Antibody variants against an EthD domain-containing protein

The target is an EthD domain-containing protein from leotiomyceta: MTSTRQPQQLYAITIFGYKKEGMDEKEYHDYVSKSHAGHLKALLAKNHIVSYTMQHNTSQTRALLGQIHPGITAEKEADCDMVVQIVFRDIQDYLRVRQDPHWINVVNPDHVNFADGKRTKFVTGWYEIHVTNGLVVSK

The starting antibody Fv, with VH and VL each numbered sequentially, is: VH: QVQLVQSGAEVKKPGASVKVSCKASGYTFTTHAMHWVRQAPGQGLEWMGYISQLTGDTKYNEKFKGKATMTSDTSASTAYMELSSLRSDDTAVYYCARGLEVGGNVFAYWGQGTTVTVSS VL: DIVMTQSPSTLSASVGDRVTITCKASQSIDYYLAWYQQKPGKAPKLLISDADDLQSGVPSRFSGSGSGTEFTLTISSLQPDDFATYFCQQHLYAPLTFGQGTKLEIK

Folding the sequences together gives this model.
């Protein structure tokens, strides 16, 4: 049996987010995890988004980096408070999200409640999964 | 180069309708919603709403609900705005405008404007 | 609806002057403010997005500042081409709203 399947290409937008000045760290992460994600996730699913994930960078979790890389310097440590990935098969799926009235009227304005939006950075790329749920992904 | 070209000036009587067109070029028509903005003579700018040509969704400023109808023809890369039951206070220049960013509401590109004059 | 109030309504100035136009929002719009220039018979031209992000091709004598409810547009050294009407616009909440305009006239 020869492999005739070609993996469908995945893409991601990765968002590096920063907490609004003066906001409590726990309050920020709770708000984004519960309230903000709550506004967005159904819209993403409706538009066939493959994955929506958040990495919460807290004072406690940053200490893990020192266990992995003892002696790491501040210049080597990224300073963002949040890393969000949205994974899609077709850019049109994400463009539909961005043009939806729910995005414009609810999701986008909600950013003022937690984000230092002027510092937000973005990157796009193609996306691969090699291990998920503890299992090696085969073709 | 992004370009938005609107239909020509219109003179109408009260009670009539008018349909303004906005033909887009220099980008993929469906990547950005099309907004409409009016400017009465000697006055400021008023946002009327938008149409997403990709999804067909519209959002109207409440002031213009029932007055304006926004549509598009993706095969012609053209957005339309129809004004119904025209009154003299509908006399204005009507602009189509495209956002800077996808889903954004900052208008980087504008049509040349279409003057609609409503008089008896 | 968010009311955008510009001041002054009319400003007379000379070439070379530094001018400042103020825009106030009726509630916080964070940094979601744009500035436009409009000349008679022409469409508006975007100058600044997100309070202080100067658009490509706009001369560096233009600058924006502010956040929350109060914003300014500054022209550091007025040129003949700068005599126009200027509008601010909030772009956070629908309905999108513009200031009433500031007409900048030659003295």
């Amino acid at each position: 049996m020869t492999s005739t399947r070609q993996p469908q290409q995945l893409y991601a937008i990765t968002i590096f987010g920063y907490k609004k000045e003066g906001m409590d760290e726990k309050e920020y992460h709770d708000y984004v995890s519960k309230s903000h994600a709550g506004h967005l996730k159904a819209l993403l699913a409706k538009n066939h988004i493959v994955s929506y994930t958040m990495q919460h960078n807290t004072s406690q979790t940053r200490a893990l980096l020192g266990q992995i890389h003892p002696g790491i310097t501040a210049e080597k440590e990224a300073d963002c408070d949040m890393v969000v990935q949205i994974v899609f098969r077709d850019i049109q799926d994400y463009l539909r999200v961005r043009q939806d009235p729910h995005w414009i009227n609810v999701v986008n304005p909600d950013h003022v409640n937690f984000a230092d939006g002027k510092r937000t950075k973005f990157v796009t790329g193609w996306y691969e999964i090699h291990v998920t749920n503890g299992l090696v992904v085969s073709k | 180069q992004v370009q938005l070209v609107q239909s020509g000036a219109e003179v109408k009587k009260p009670g009539a309708s008018v349909k303004v067109s906005c033909k887009a070029s220099g980008y993929t028509f469906t990547t950005h919603a099309m907004h409409w903005v009016r400017q009465a003579p000697g006055q400021g700018l008023e946002w009327m709403g938008y149409i997403s040509q990709l999804t067909g969704d519209t959002k109207y400023n409440e002031k213009f609900k029932g007055k304006a109808t926004m549509t598009s023809d993706t095969s012609a890369s053209t957005a339309y705005m129809e004004l119904s039951s025209l009154r003299s206070d509908d006399t204005a220049v009507y602009y189509c405008a495209r956002g800077l960013e996808v889903g954004g509401n900052v208008f980087a590109y504008w049509g040349q404007g279409t003057t609609v004059t409503v008089s008896s | 609806d968010i009311v955008m109030t510009q001041s002054p309504s009319t400003l007379s100035a000379s070439v070379g002057d530094r001018v400042t136009i103020t825009c106030k929002a009726s509630q916080s719009i964070d940094y979601y403010l744009a500035w436009y220039q409009q000349k008679p018979g022409k469409a508006p031209k975007l100058l600044i997005s997100d309070a202080d992000d100067l658009q490509s091709g706009v001369p560096s004598r233009f600058s924006g500042s502010g956040s929350g409810t109060e914003f300014t547009l500054t022209i550091s050294s007025l040129q003949p081409d700068d005599f126009a009407t200027y509008f601010c616009q909030q772009h956070l909440y629908a309905p999108l709203t513009f200031g009433q305009g500031t007409k900048l006239e030659i003295k």

All structures and binding effects here are model predictions, and experiments might show something different.

Problem: VL Tyr31 rests against target Gly117 and Lys118, and VL Asp50 makes a backbone hydrogen bond to that same lysine. What happens with VL Tyr31→Asn and VL Asp50→Ala together?

Solution: Predicted affinity decreases sharply, and the starting design remains the parent sequence. The variant cannot be placed reliably on the target, so its contacts are unknown. Removing both an aromatic ring and a negative charge beside the lysine is a plausible cause, but the two edits cannot be judged separately here.

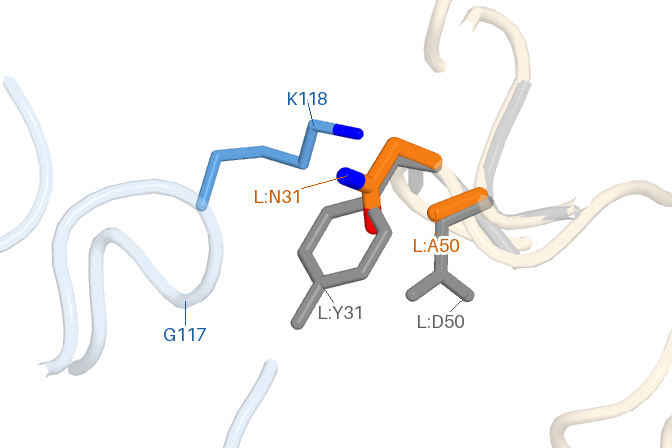
VL Tyr31→Asn and VL Asp50→Ala are overlaid on the parent pose near target Gly117 and Lys118, with old side chains in gray, new ones in orange and target residues in blue. Here and below, any dashes link polar atoms that lie close in one sampled model; the description keeps to bonds found in a majority of the models.

Problem: VH Lys59 only grazes target Asn105, while VL Leu92 lies against target Pro109 and Val112. How does a variant with VH Lys59→Gln and VL Leu92→Val compare?

Solution: It outperforms the parent sequence in silico by a wide margin, and both edits are carried forward. VH Gln59 forms a hydrogen bond to target Asn105, and VH Tyr50 gains one to the backbone of target Gln99. The shorter VL Val92 still reaches target Pro109 but loses Val112. The added hydrogen bonds may explain the gain, although neither edit is tested alone.

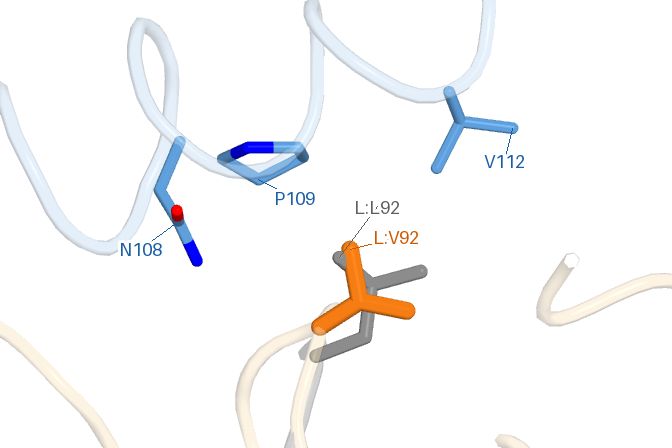
VL Leu92→Val is shown with target Asn108, Pro109 and Val112.

Problem: VL Val92 now sits against target Pro109. What does one more carbon do, in VL Val92→Ile?

Solution: The edit is predicted to be very damaging, so valine stays. Isoleucine touches target Asn108 as well as Pro109, which does not explain the loss. Its shape may fit awkwardly here, and an extra contact need not be a favorable one.

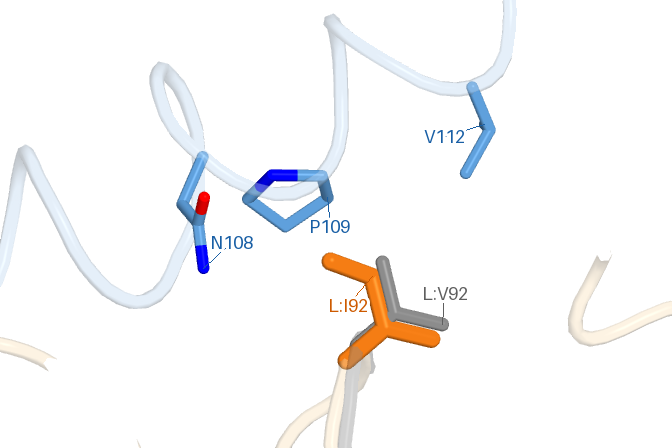
VL Val92→Ile appears beside target Asn108, Pro109 and Val112.

Problem: VL Asp50 has a backbone hydrogen bond to target Lys118. What is the effect of VL Asp50→Trp?

Solution: The variant is far inferior by the score and is set aside. No dependable binding geometry emerges for it. In the parent sequence, VL Asp50, Asp52 and Asp53 form an acidic cluster around target Lys118, and a bulky, neutral indole probably crowds that site while reducing its charge.

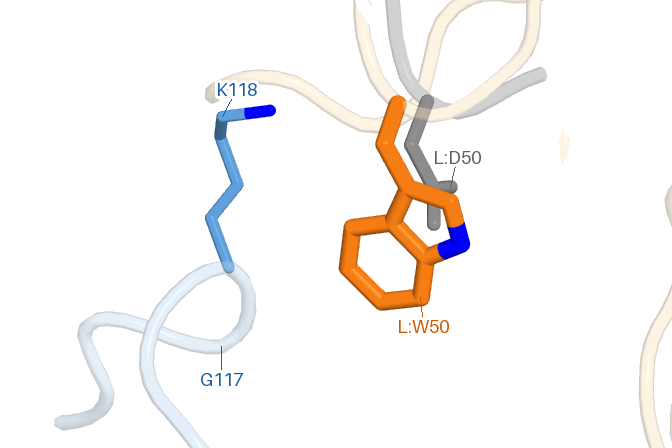
VL Asp50→Trp is drawn with target Gly117 and Lys118.

Problem: The methyl group of VH Ala33 makes only glancing contact with target Gln99. How does VH Ala33→Leu fare?

Solution: Predicted affinity increases, and this variant becomes the parent sequence. The leucine settles against target Gln99 and Ile104. Nearby, VH Leu54 picks up contact with target Gln99, while VH Tyr50 loses its hydrogen bond to that residue's backbone. The larger nonpolar side chain likely fills space that alanine leaves empty, enough to outweigh the lost bond.

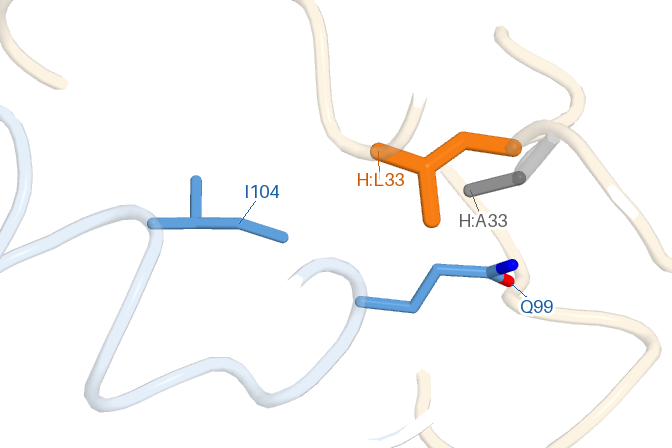
VH Ala33→Leu is shown next to target Gln99 and Ile104.

Problem: VH Thr31 and VH Ser52 both hydrogen-bond to target Gln99, the threonine through its backbone. What follows from VH Thr31→Asp with VH Ser52→Leu?

Solution: The pair underperforms badly in silico, and neither edit is kept. VH Asp31 preserves the backbone bond, but VH Leu52 can only lean on target Gln99, having no hydroxyl to bond with it. VH Thr30 also loses its backbone bond to that glutamine, and VH Leu54 loses contact with target Leu95 and Gln99. This suggests that leucine pushes a close-fitting polar site apart, though the aspartate may contribute.

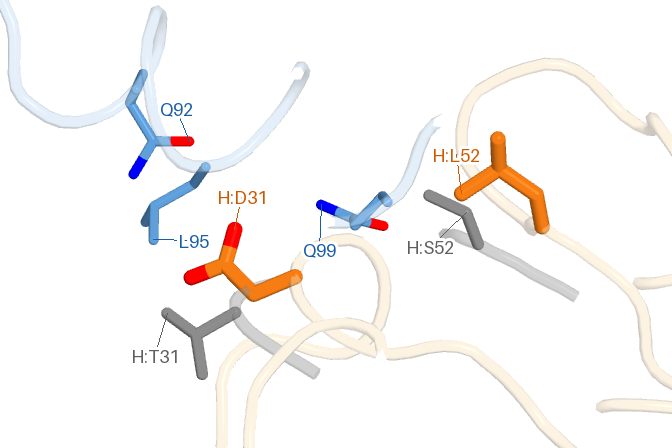
VH Thr31→Asp and VH Ser52→Leu appear with target Gln92, Leu95 and Gln99.

Problem: VL Tyr31 lies across target Gly117 and Lys118. What does an acidic side chain do there, in VL Tyr31→Glu?

Solution: Predicted affinity decreases steeply, and the tyrosine is retained. Glutamate still touches target Lys118, but it forms no salt bridge and loses Gly117. The broad ring seems to offer a packing surface that a negative charge cannot replace, even beside a lysine.

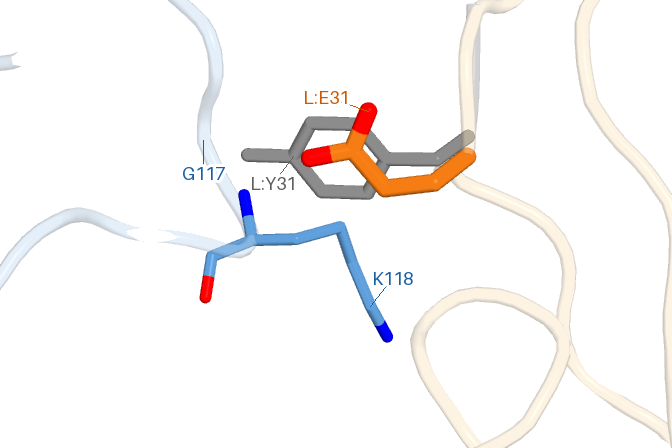
VL Tyr31→Glu is drawn beside target Gly117 and Lys118.

Problem: VH Gly103 brushes target Arg98, Gln99 and Ile104. VL Asp30 forms a salt bridge with target Lys20 and touches target Val112. What comes of combining VH Gly103→Asp and VL Asp30→Phe?

Solution: The variant is inferior by the score, leaving the parent sequence unchanged. VH Asp103 sits against target Arg98 and Trp103, with a salt bridge to the first and a hydrogen bond to the second. VL Phe30 keeps the contact with target Val112 but gives up the bridge to Lys20. In addition, the backbone bond from VH Val102 moves from target Arg98 to Gln99, VH Leu54 loses target Gln99, and VL Val92 loses target Pro109. These losses apparently outweigh the gains, and either edit could be responsible.

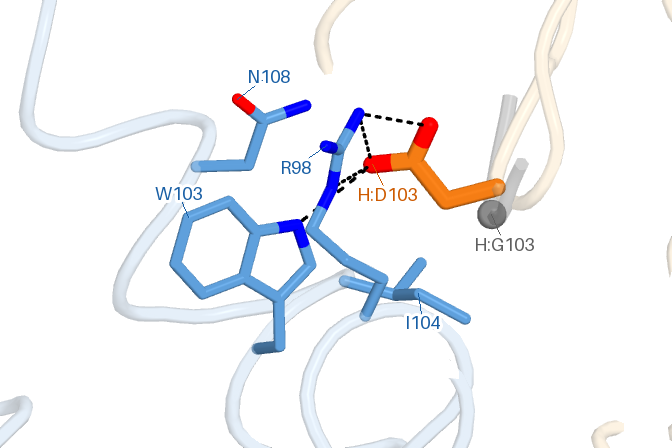
VH Gly103→Asp is shown among target Arg98, Trp103, Ile104 and Asn108.

Problem: The hydrogen bond from VL Asp50 to target Lys118 uses the aspartate's backbone. How does the small, polar replacement VL Asp50→Ser compare?

Solution: It underperforms in silico, so aspartate stays. The backbone bond survives, which suggests that the side chain matters too. Its negative charge probably helps attract the lysine even without a direct salt bridge. Serine costs less than tryptophan does here, consistent with losing charge without adding bulk.

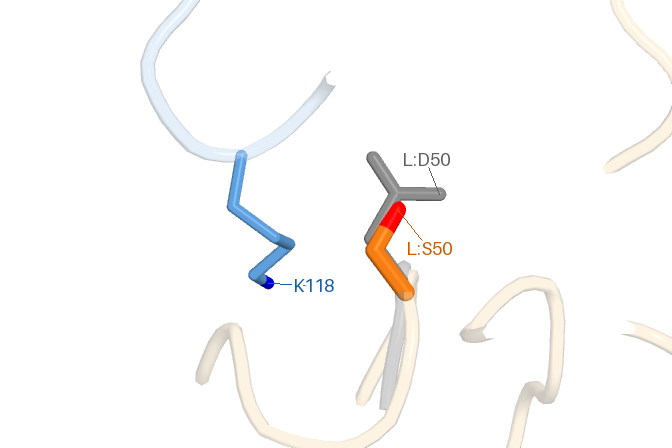
VL Asp50→Ser appears with target Lys118.

Problem: VL Tyr31 contacts target Gly117 and Lys118, and VL Val92 contacts target Pro109. What is the result of VL Tyr31→Lys plus VL Val92→Ile?

Solution: The combination is predicted to be severely damaging and is dropped. Its modelled placement is too uncertain for contacts to be read. The isoleucine is already costly alone, so the lysine's share is unclear, although replacing the ring with a positive charge near target Lys118 is unlikely to help.

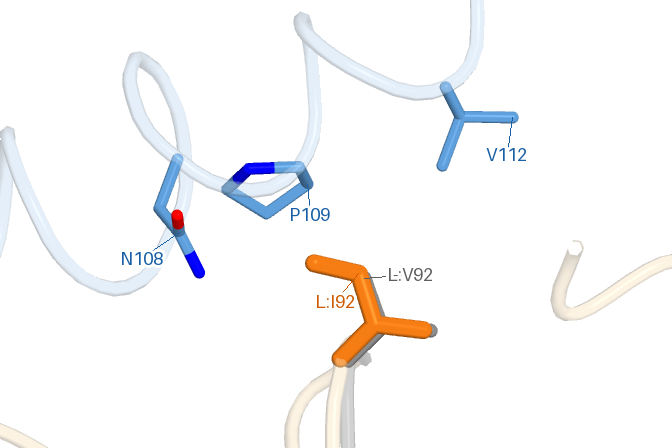
VL Val92→Ile is overlaid on the parent pose near target Asn108, Pro109 and Val112.

Problem: VH Tyr50 leans on target Ile104, and VH Ser52 hydrogen-bonds to target Gln99. How do VH Tyr50→Ile and VH Ser52→Asn perform together?

Solution: By the score, they are far inferior to the parent sequence, which stands. The prediction yields no trustworthy arrangement of the complex, so contacts offer no explanation. Isoleucine may lack the reach of the ring, and asparagine, though polar, may be too large for the space serine occupies.

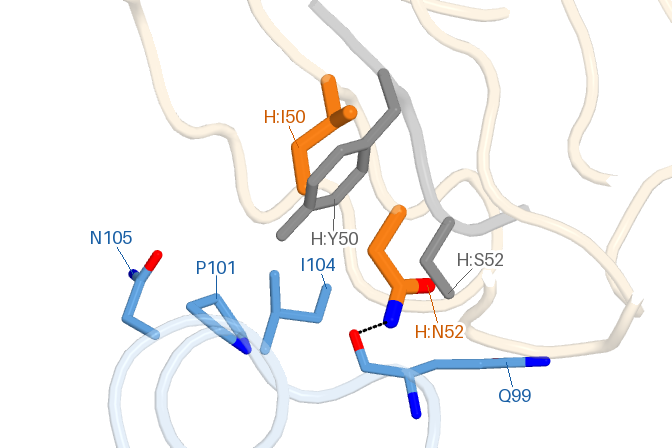
VH Tyr50→Ile and VH Ser52→Asn are drawn with target Gln99, Pro101, Ile104 and Asn105.

Problem: VH Thr55 touches target Arg96. VH Val102 sits against target Leu95 and Arg98, with a backbone hydrogen bond to the latter. What changes with VH Thr55→Arg and VH Val102→Ile?

Solution: The edits are predicted to be tolerated, scoring about level with the parent sequence, and are not carried forward. VH Arg55 stretches along target Arg96, Gln99 and Asp100, bonding to the backbone of Arg96 and forming a salt bridge with Asp100. It also approaches the like-charged target Lys46. VH Ile102 adds contact with target Tyr94 but loses the backbone bond to Arg98. The gains and penalties may simply cancel.

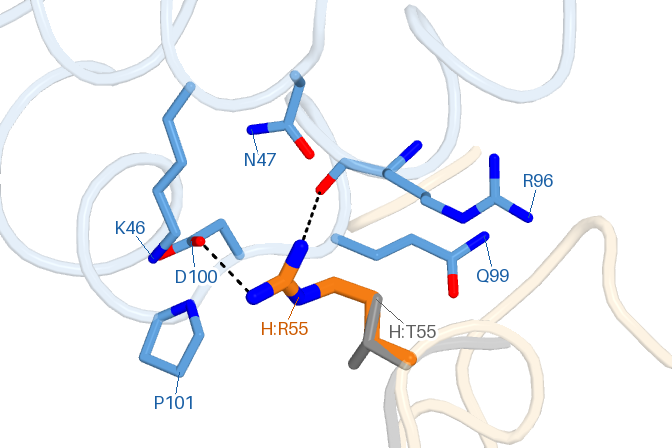
VH Thr55→Arg is shown with target residues including Lys46, Arg96, Gln99 and Asp100.

Problem: VH Val102 meets target Leu95 and Arg98, and VL Val92 meets target Pro109. What happens with VH Val102→Thr and VL Val92→Leu, the second restoring the starting residue?

Solution: This pair is predicted to be advantageous, and both edits enter the parent sequence. VH Thr102 keeps the packing against target Leu95 and Arg98, and trades the backbone bond to Arg98 for a hydrogen bond to target Gln99. VL Leu92 again spans target Pro109 and Val112, while VH Leu33 loses touch with target Ile104. Threonine resembles valine in shape but carries a hydroxyl, which plausibly suits this partly polar site. The leucine's longer reach could equally contribute.

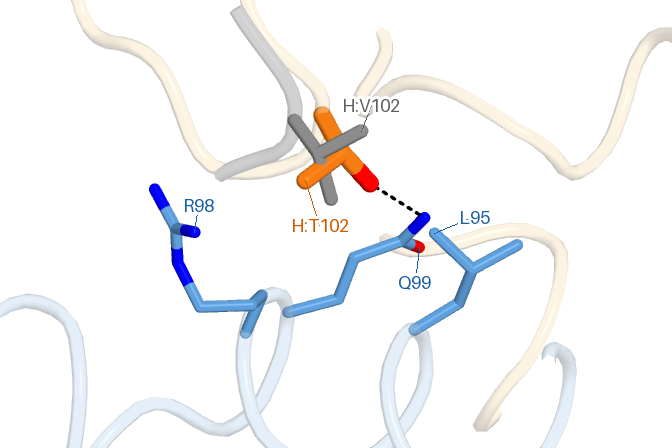
VH Val102→Thr appears beside target Leu95, Arg98 and Gln99.

Problem: VL Asp53 forms a salt bridge with target Lys118. What does VL Asp53→Lys do?

Solution: Predicted affinity decreases greatly, and the edit is not kept. The new lysine makes no lasting contact with the target. Reversing the charge removes the salt bridge and probably weakens the pull of the whole acidic cluster on target Lys118.

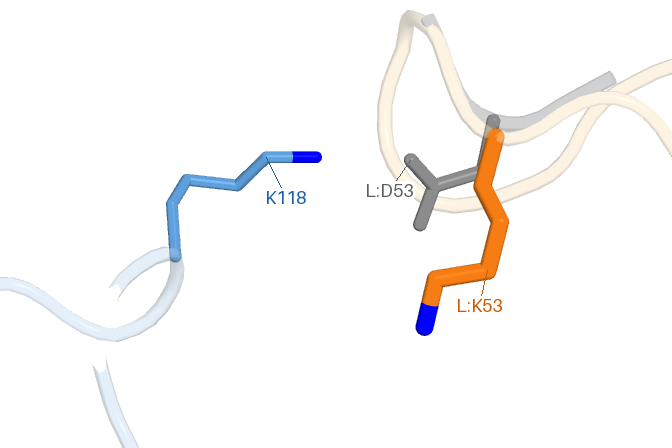
VL Asp53→Lys is drawn with target Lys118.

The best design overall carries VH Ala33→Leu, VH Lys59→Gln and VH Val102→Thr, with VL back at its starting sequence. It is far superior to the start by the score, and its interface is predicted with confidence.

Its sequence is: VH: QVQLVQSGAEVKKPGASVKVSCKASGYTFTTHLMHWVRQAPGQGLEWMGYISQLTGDTQYNEKFKGKATMTSDTSASTAYMELSSLRSDDTAVYYCARGLETGGNVFAYWGQGTTVTVSS VL: DIVMTQSPSTLSASVGDRVTITCKASQSIDYYLAWYQQKPGKAPKLLISDADDLQSGVPSRFSGSGSGTEFTLTISSLQPDDFATYFCQQHLYAPLTFGQGTKLEIK

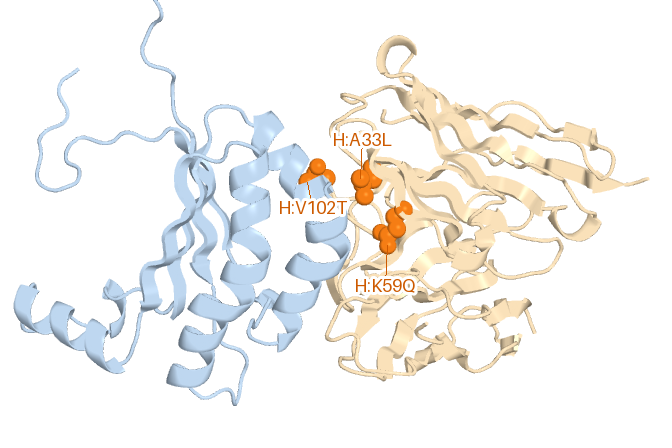
The whole final complex is shown with the target in pale blue, the binder in pale orange and the side chains that differ from the start as orange spheres.

The predictions favor a binder that surrounds target Gln99 with hydrogen bonds and close packing. The bonds come from the backbones of VH Thr30 and Thr31 and from the small polar VH Ser52 and Thr102, while VH Leu33 and Leu54 supply nonpolar surface. Around them, VH Tyr50 covers target Ile104, VH Gln59 bonds to target Asn105, and VH Glu101 pairs with target Arg98. Of the three retained edits, only VH Ala33→Leu shows its predicted benefit in isolation.

On VL, the predictions favor aspartates at 50, 52 and 53 and a tyrosine ring at 31 around target Lys118. VL Asp30 pairs with target Lys20, and the nonpolar patch at target Pro109 and Val112 accepts leucine or valine at VL 92. They disfavor isoleucine at that position, neutral replacements for VL Asp50, a positive charge at VL 53 and loss of the ring at VL 31. Larger residues at VH 52 also look risky, though that evidence comes only from paired edits. Extra contacts alone are a poor guide to predicted affinity, especially when existing hydrogen bonds or salt bridges are lost along the way.